Reshaping a nanobody interface with MntR

A helical surface that mixes charged and amide side chains with leucines and aromatic rings poses a chemical problem: a binder must cover the nonpolar patches while compensating any polar groups it shields from water. The site studied here was of that kind, on the transcriptional regulator MntR from Bacillota. All structures and outcomes came from a structure prediction model rather than from measurement, and real binding may differ.

Target sequence: MTINESVENYLETILILSQKSPIVRSIDIATELNFKKSSVSVAMKNLREKEYITMTNEGYIHLTEAGQKIANMVYEKHTFLSGWLENLGVNDKTAAEDACRIEHVISNESFEAIKKYVNKNTRNINL

Starting nanobody: EVQLVESGGGLVQAGGSLRLSCAASGFRVGFVVMTWYRQAPGKEREWVAAIYPSGSTQYADSVKGRFTISRDNSKNTVYLQMNSLKPEDTAVYYCNVEMWLSLSKRYDYWGQGTQVTVSS

Here is the predicted structure of the unmutated complex.
Amino acid sequence: MTINESVENYLETILILSQKSPIVRSIDIATELNFKKSSVSVAMKNLREKEYITMTNEGYIHLTEAGQKIANMVYEKHTFLSGWLENLGVNDKTAAEDACRIEHVISNESFEAIKKYVNKNTRNINL
Amino acid sequence: EVQLVESGGGLVQAGGSLRLSCAASGFRVGFVVMTWYRQAPGKEREWVAAIYPSGSTQYADSVKGRFTISRDNSKNTVYLQMNSLKPEDTAVYYCNVEMWLSLSKRYDYWGQGTQVTVSS
């Protein structure tokens, strides 16, 4: 896994946790990913240094504009690719797992091309 | 608890307009994919439009150029502006959210729907 894939995975996880709560802490991320707290602490330090997140004195994590942009793009890929695979007949669990593998390695150009093709030739998600 | 409440449906003449609202609670609309579906009597449920956390939007070909999905994060509400309505748009319109509890766990939540009737 490239360093960019690790960064994207953490930022996407922060976005998902933020869906229900404005408060996200390193322990919440560690629990979600089933990672050691020490590993998550190192990752959060790296994300702060890259200016993708901020942390309050209480340890509350917030996405910056730059971090949010990355997280939004990966989340869009995840959601679209999962739904597309399900429409092709892949079960829910496998679709989510494979979407997760694809979303970090596919270029934005290729992703946009797939979206256009799918929208033109089939209905998007038809549940 | 996740809840979605649609409103704004009604009877309108062909060529008219309506704006549907989906008031959400239990999650933040700016962090999820929000989707409108519709179902006419005797037909399968049809995907209509979606808005992503980025603000990117997608539309079914049948409504493209006539419908606009938008959201107001401060009101935690998603809208569907429906212009140039046709009798074929007559349906119950449903708001939907796909919630990811983790990257491997997904739940779908649905509102109760709002009736749109377009008369000739």
């Amino acid at each position: 896994m490239t360093i960019n894939e690790s960064v994207e995975n953490y930022l996407e996880t922060i976005l998902i946790l933020s869906q229900k709560s404005p408060i996200v802490r390193s322990i919440d991320i560690a629990t979600e990913l089933n990672f050691k707290k020490s590993s998550v602490s190192v990752a959060m330090k790296n994300l702060r240094e890259k200016e993708y997140i901020t942390m309050t004195n209480e340890g509350y994590i917030h996405l910056t504009e730059a971090g949010q942009k990355i997280a939004n793009m990966v989340y869009e890929k995840h959601t679209f690719l999962s739904g597309w695979l399900e429409n092709l007949g892949v079960n829910d669990k496998t679709a989510a797992e494979d979407a997760c593998r694809i979303e970090h390695v596919i270029s934005n150009e290729s992703f946009e091309a797939i979206k256009k093709y799918v929208n033109k030739n089939t209905r998007n998600i038809n549940l | 608890e996740v809840q979605l409440v649609e409103s704004g449906g009604g009877l309108v003449q062909a060529g008219g307009s309506l704006r549907l609202s989906c008031a959400a609670s239990g999650f933040r609309v700016g962090f999820v994919v929000m989707t409108w579906y519709r179902q006419a009597p005797g037909k399968e449920r049809e995907w209509v439009a979606a808005i992503y956390p980025s603000g990117s939007t997608q539309y079914a070909d049948s409504v493209k150029g006539r419908f606009t999905i938008s959201r107001d994060n401060s009101k935690n509400t998603v809208y569907l502006q429906m212009n140039s309505l046709k009798p074929e748009d007559t349906a119950v319109y449903y708001c939907n959210v796909e919630m990811w509890l983790s990257l491997s766990k997904r739940y779908d939540y649905w509102g109760q729907g709002t009736q749109v009737t377009v008369s000739s």

In the starting model, the nanobody's CDR1 loop lay against target L15, S18 and Q19, and CDR2 met Y75 and E76. CDR3 stretched from target E12 and I16 across H78 to E86. A script chose the changes, and each mutant was built from and compared with the working design, the best one found up to that point.

The first mutant was P53→K in CDR2, where the proline rested on target Y75. The calculation disfavored it and could not place the nanobody reliably, so there were no new contacts to read. A long, positively charged side chain may have been hard to accommodate so close to the target helix.

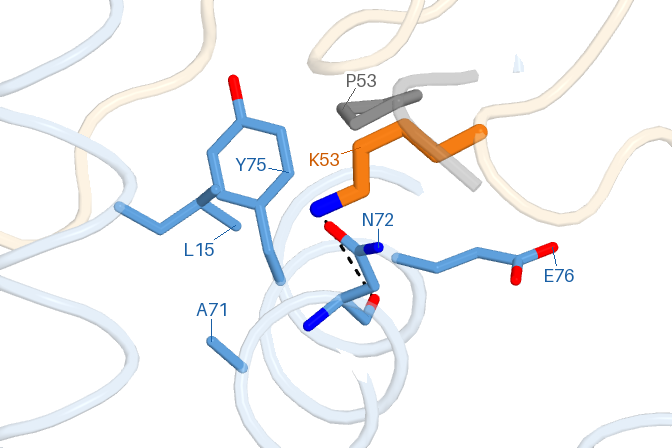
P53→K beside target N72, Y75 and E76, with the old side chain in gray, the new one in orange and the target's residues in blue. These views use one predicted model apiece and draw its polar contacts as dashes; the text counts only contacts that most of the models share.

R106→H replaced the CDR3 arginine that formed a salt bridge with target E86. This mutant was disfavored, and its position on the target became uncertain. Histidine is shorter and mostly uncharged at neutral pH, so it probably could not maintain the ion pair.

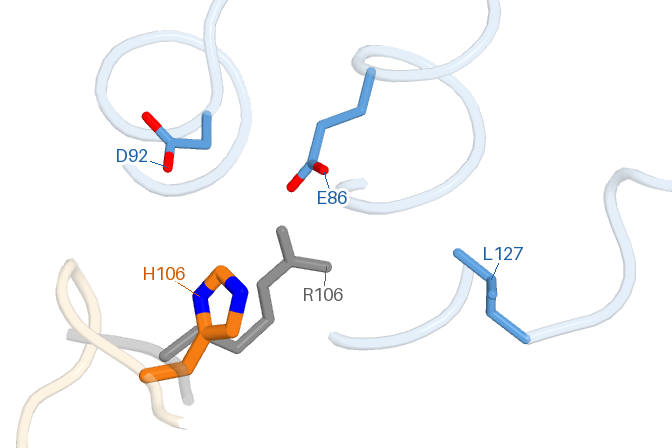
R106→H with target E86, D92 and L127.

G26→H added a side chain to a CDR1 glycine that only grazed target K20. The calculation had no real preference, and the working design was kept. The histidine found no lasting partner, suggesting a peripheral position, and binder R28 lost its hydrogen bond to the backbone of target S21.

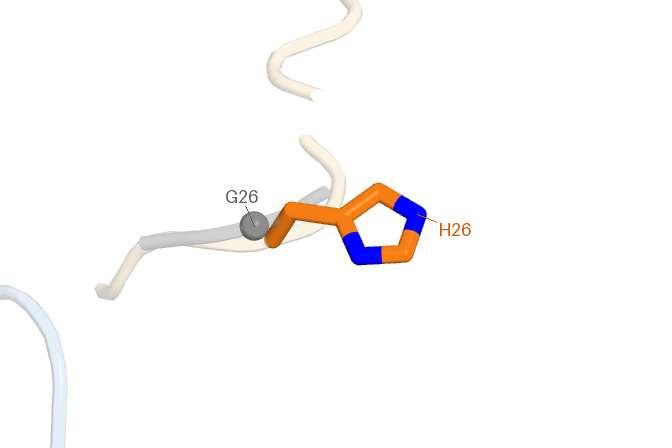
G26→H, with no target residue near enough to be drawn.

R28→T shortened a CDR1 arginine that lay against target Q19 and hydrogen-bonded to the target backbone at S18, Q19 and S21. The result was about even, and the change was not kept. Threonine retained only a faint contact with Q19. The arginine's bonds apparently contributed little, perhaps because water could replace them easily.

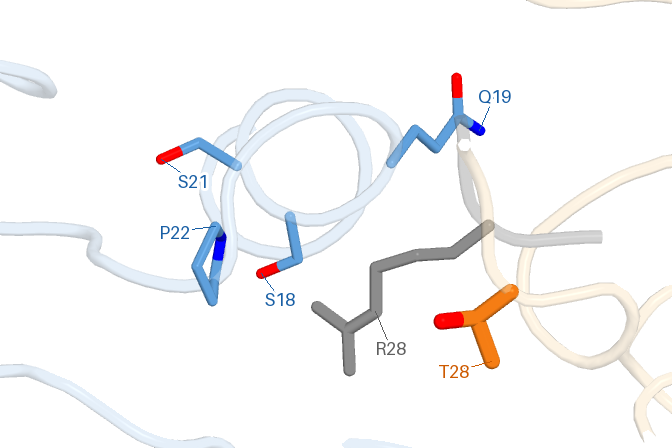
R28→T with target S18, Q19 and S21.

F27→H + Y52→K + L103→H altered all three loops. Binder F27 had brushed target Q19 and K20, while Y52 leaned on E76. L103 sat against target E12, I16 and H78, with a backbone hydrogen bond to H78. The combination was disfavored by the calculation and gave no dependable complex. Loss of the leucine's nonpolar packing was a plausible cause, but the changes could not be separated.

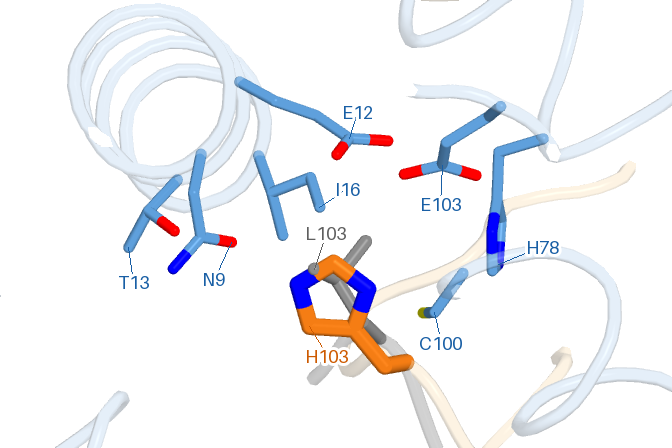
L103→H among target E12, I16 and H78.

S54→L + L103→Y enlarged both a CDR2 serine lightly touching target N72 and E76 and the leucine seated among target E12, I16 and H78. The calculation disfavored the pair, and no clear binding arrangement emerged. Tyrosine may have been too bulky for the leucine's place, or the new leucine at 54 may have suited its polar neighbors poorly.

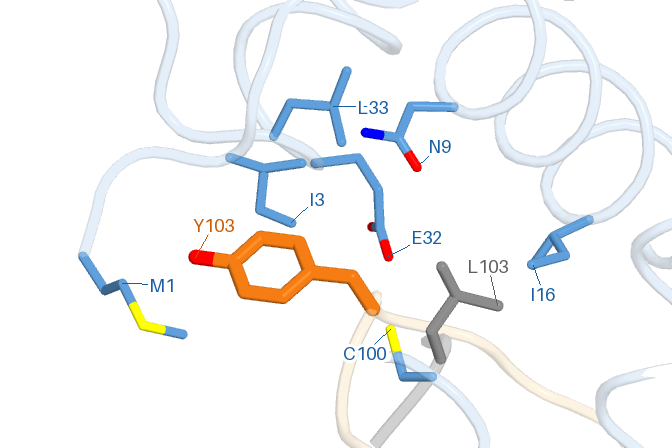
L103→Y with target N9, I16, E32 and L33.

L101→M + R106→K changed a CDR3 leucine at the fringe of target I16, K20 and E32, along with the arginine paired with target E86. The mutant was neither favored nor disfavored and was set aside. Methionine stayed loosely near K20 and E32, lysine preserved the salt bridge, and binder R28 lost its bond to target S21. Read alongside the histidine result, this suggested that position 106 needed a positive charge on a long side chain.

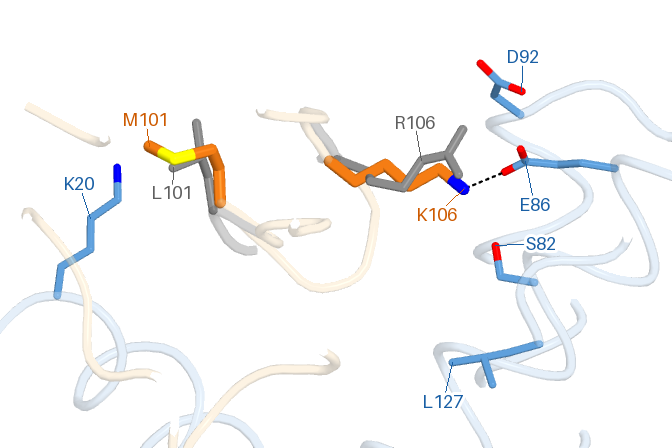
L101→M + R106→K with target K20, S82 and E86.

R28→S + L101→Y + D108→N replaced the arginine bonded to the target backbone, the same fringe leucine, and a CDR3 aspartate that skimmed target L127. It came out level with the working design, which stayed in place. Neither S28 nor N108 held a steady contact. Binder Y101 settled against target K20 with a backbone hydrogen bond, and M99 gained contact with target Q19. Gains may have offset losses, or all may have mattered little.

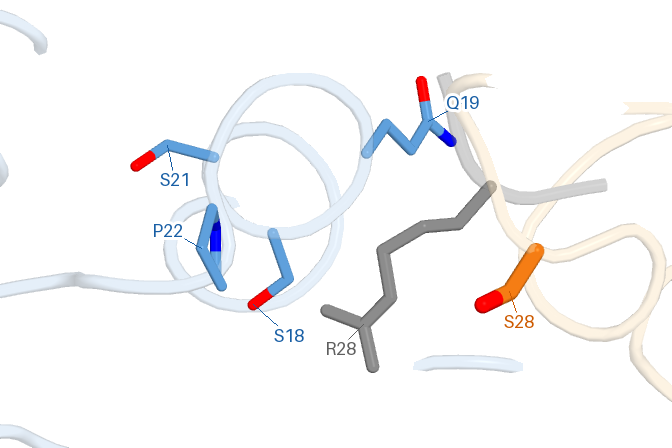
R28→S with target S18, Q19 and S21.

F31→E exchanged a CDR1 ring for an acid. The phenylalanine had covered target L15, S18 and Q19, with a backbone hydrogen bond to Q19. The change was disfavored, and the model no longer settled on a complex. A carboxylate would be a poor partner for L15 and costly to strip of water, which likely explained the result.

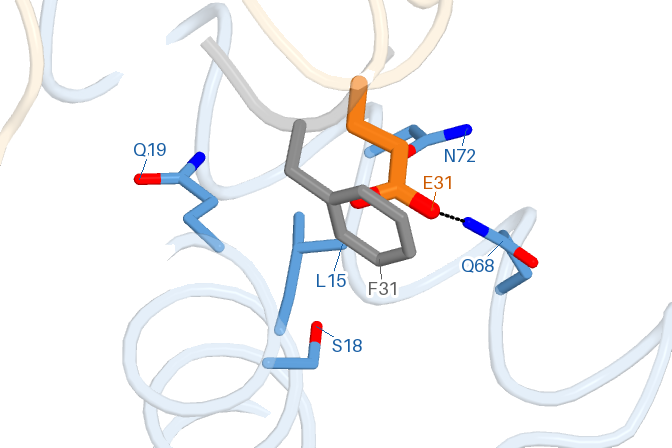
F31→E with target L15, S18 and Q19.

F31→G + V32→N + W100→L changed that same ring, the neighboring valine on target Q19, and the CDR3 tryptophan spanning target Y75, H78, S82 and A96. The calculation disfavored this mutant and left its placement unresolved. Much nonpolar surface had been removed at once, a likely cause that could not be assigned to any single position.

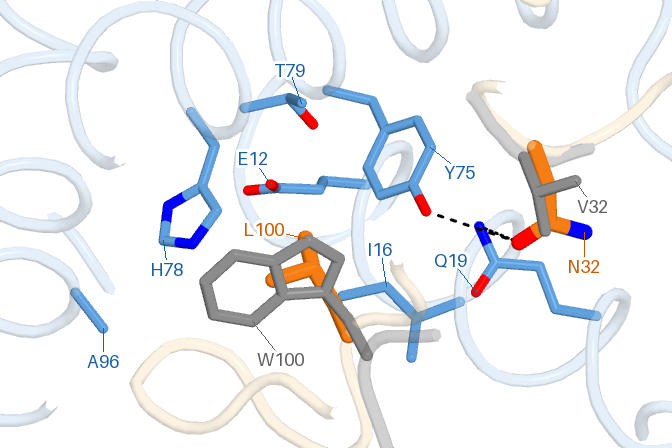
V32→N + W100→L with target Q19, Y75, H78 and A96.

S56→I replaced a CDR2 serine in marginal contact with target E76. It was disfavored, with no trustworthy geometry to inspect. A branched hydrocarbon may have crowded the nearby charged groups while offering them no hydrogen bond.

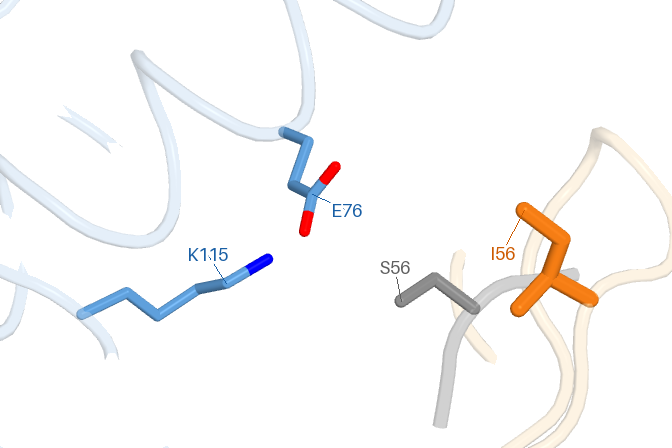
S56→I with target E76 and K115.

V32→L + S104→G lengthened the valine resting on target Q19 and trimmed a CDR3 serine that just reached target A96. The pair was disfavored by the calculation, which could not position it with confidence. Crowding by leucine or a floppier loop from glycine could each have been responsible.

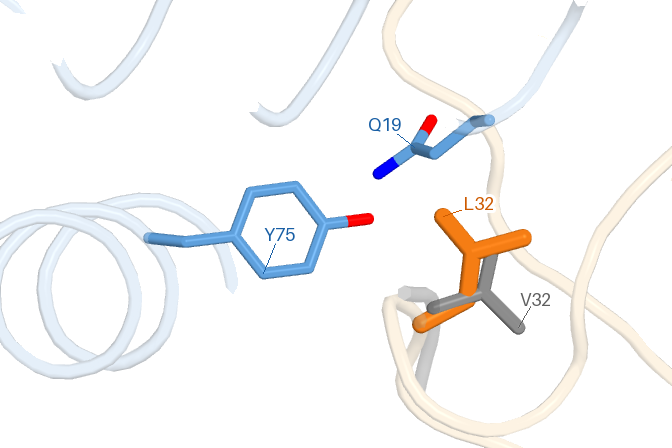
V32→L with target Q19 and Y75.

G26→W + W100→M + R106→Y altered the glycine near target K20, the tryptophan over Y75 and H78, and the arginine bridging to E86. This set was disfavored and yielded no reliable interface. Tyrosine could not supply the positive charge, nor methionine the broad ring, though their separate costs were unknown.

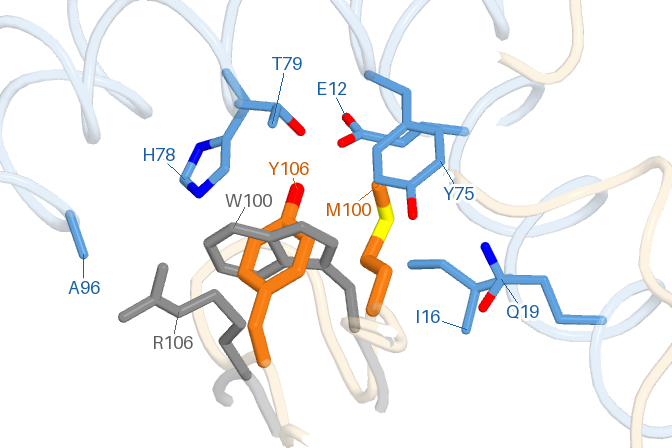
W100→M + R106→Y with target Y75, H78, T79 and A96.

F31→L + W100→M put smaller nonpolar side chains in place of the rings lying on target L15 and on Y75 and H78. The calculation disfavored them, and the docking was again indeterminate. Hydrophobicity alone seemed insufficient, so ring size or shape probably mattered at one or both positions.

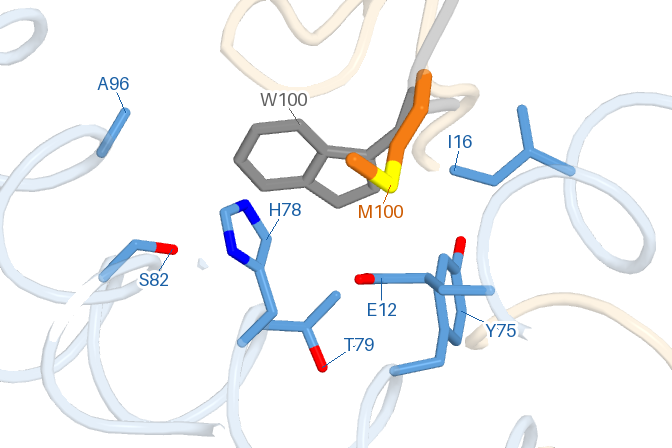
W100→M with target Y75, H78, S82 and A96.

S54→T + Q58→L changed two CDR2 residues with only glancing contacts, the serine to target N72 and E76 and the glutamine to target K115 and N119. The calculation favored the pair, which became the working design. T54 fitted against target N72, M73 and E76 and hydrogen-bonded to E76, while L58 lay on target F80 and N119. Binder S56 gained hydrogen bonds to target E76 and K115, and F31 reached Q68, although R28 lost its bond to S21. Threonine adds a methyl while keeping a hydroxyl, and leucine suits an aromatic neighbor, so either could have helped.

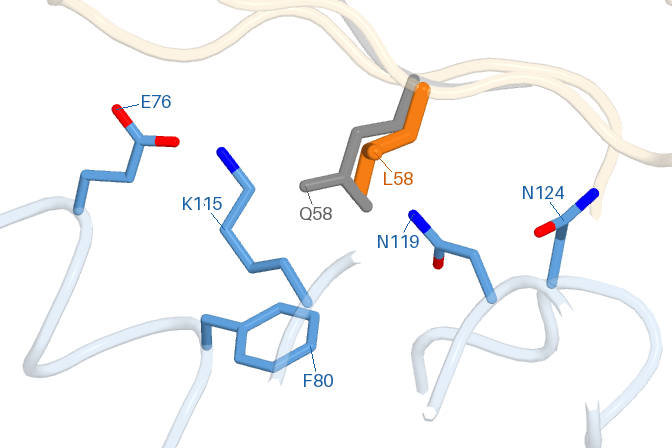
Q58→L with target F80, K115 and N119.

F31→Y + P53→N + D108→K altered the ring on target L15, S18, Q19 and Q68, the proline now against target N72 and Y75, and an aspartate that had no stable contact. This mutant was favored, and all three changes were carried forward. Y31 kept the ring's contacts except Q68. N53 stayed on Y75 and hydrogen-bonded to the side chain and backbone of N72, while K108 lightly met target E86 and N126. Binder Y52 gained contact with target F80 and W100 a hydrogen bond to T79, whereas T54 left M73 and S56 lost its bond to E76. The compact amide at 53 offered a plausible explanation, but it was never tested alone.

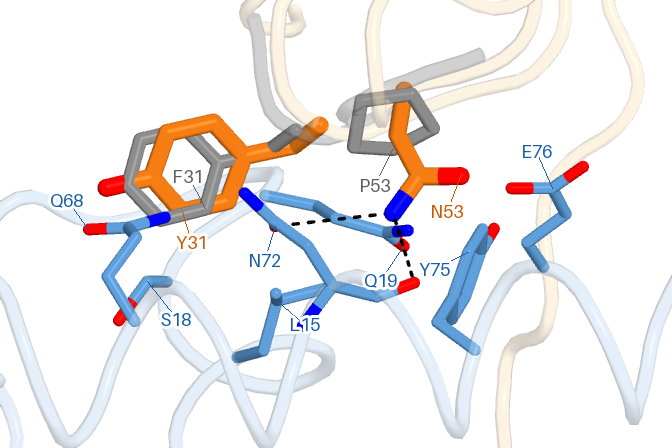
F31→Y + P53→N with target L15, Q19, N72 and Y75.

E98→V replaced a glutamate at the base of CDR3 that made only slight contact with target Y75, T79 and L127. It was strongly favored by the calculation and joined the working design. Valine nestled against L127, the target's terminal residue. Framework W47 gained a backbone hydrogen bond to target N124 and contact with I125, and binder N53 closed in on target N72. Removing a poorly paired charge probably let the target's tail settle on a nonpolar surface.

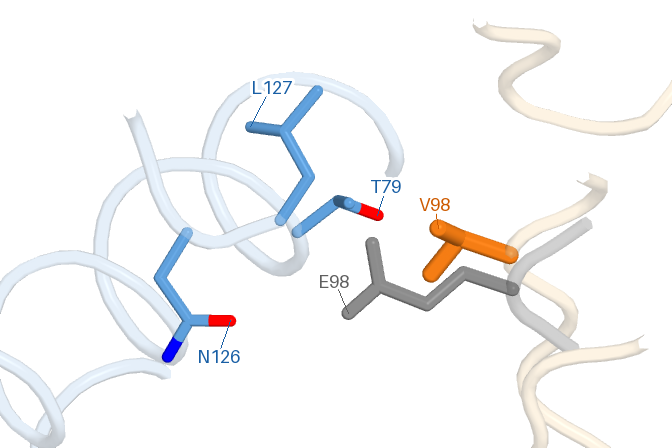
E98→V with target T79, N126 and L127.

Y52→F removed the hydroxyl from a CDR2 ring lying among target E76, F80 and L127. The calculation favored the change, and it was kept. Phenylalanine held the same partners, and binder L58 renewed its contact with target F80. The contacts explained little, though a partly buried hydroxyl may have carried a cost.

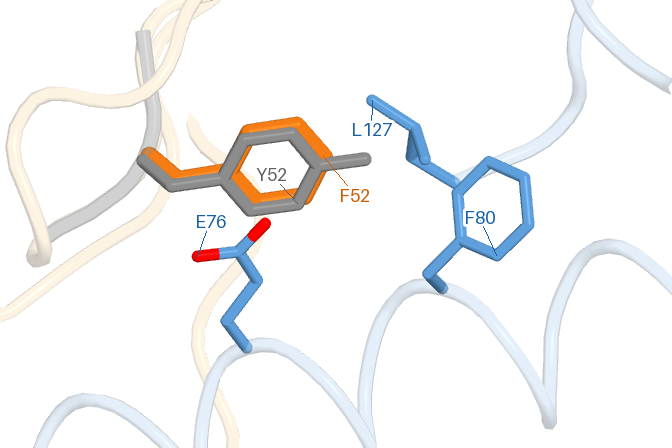
Y52→F with target E76, F80 and L127.

The best design overall thus carried F31→Y + Y52→F + P53→N + S54→T + Q58→L + E98→V + D108→K. It was strongly favored over the start, and its interface was predicted with confidence.

Final nanobody: EVQLVESGGGLVQAGGSLRLSCAASGFRVGYVVMTWYRQAPGKEREWVAAIFNTGSTLYADSVKGRFTISRDNSKNTVYLQMNSLKPEDTAVYYCNVVMWLSLSKRYKYWGQGTQVTVSS

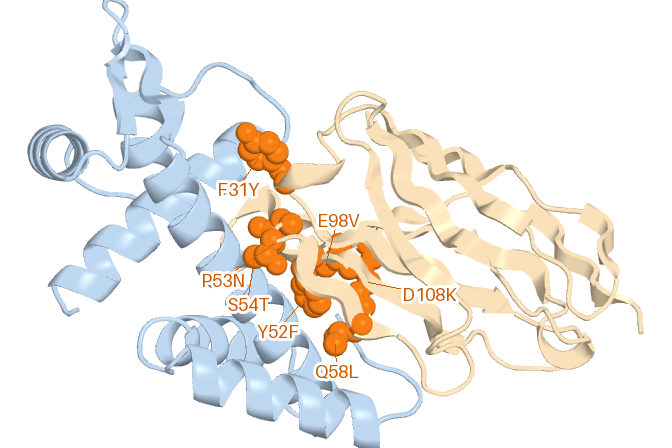
The whole final complex, with the target in pale blue, the binder in pale orange and the side chains that differ from the start as orange spheres.

Against this target, the predictions favored nonpolar side chains facing F80 and L127. The clearest evidence was for valine at binder position 98, followed by phenylalanine at 52, while leucine at 58 was tested only in a pair. Favored designs also kept an aromatic ring at 31 over target L15, tryptophan at 100 across Y75 and H78, and leucine at 103 beside I16, although the last two were never changed alone.

Around that packing, the predictions favored compact polar side chains, with binder N53, T54 and S56 bonding to target N72, E76 and K115 respectively. Arginine or lysine served at 106 opposite target E86, and in the final model binder K108 hydrogen-bonded to the target's tail. Binder positions 26, 28 and 101 tolerated some variation. The choices to avoid, by these predictions, were an acid at 31 or 98, lysine at 53, isoleucine at 56, loss of the positive charge at 106, and combinations that shrank W100 or replaced L103 with a ring.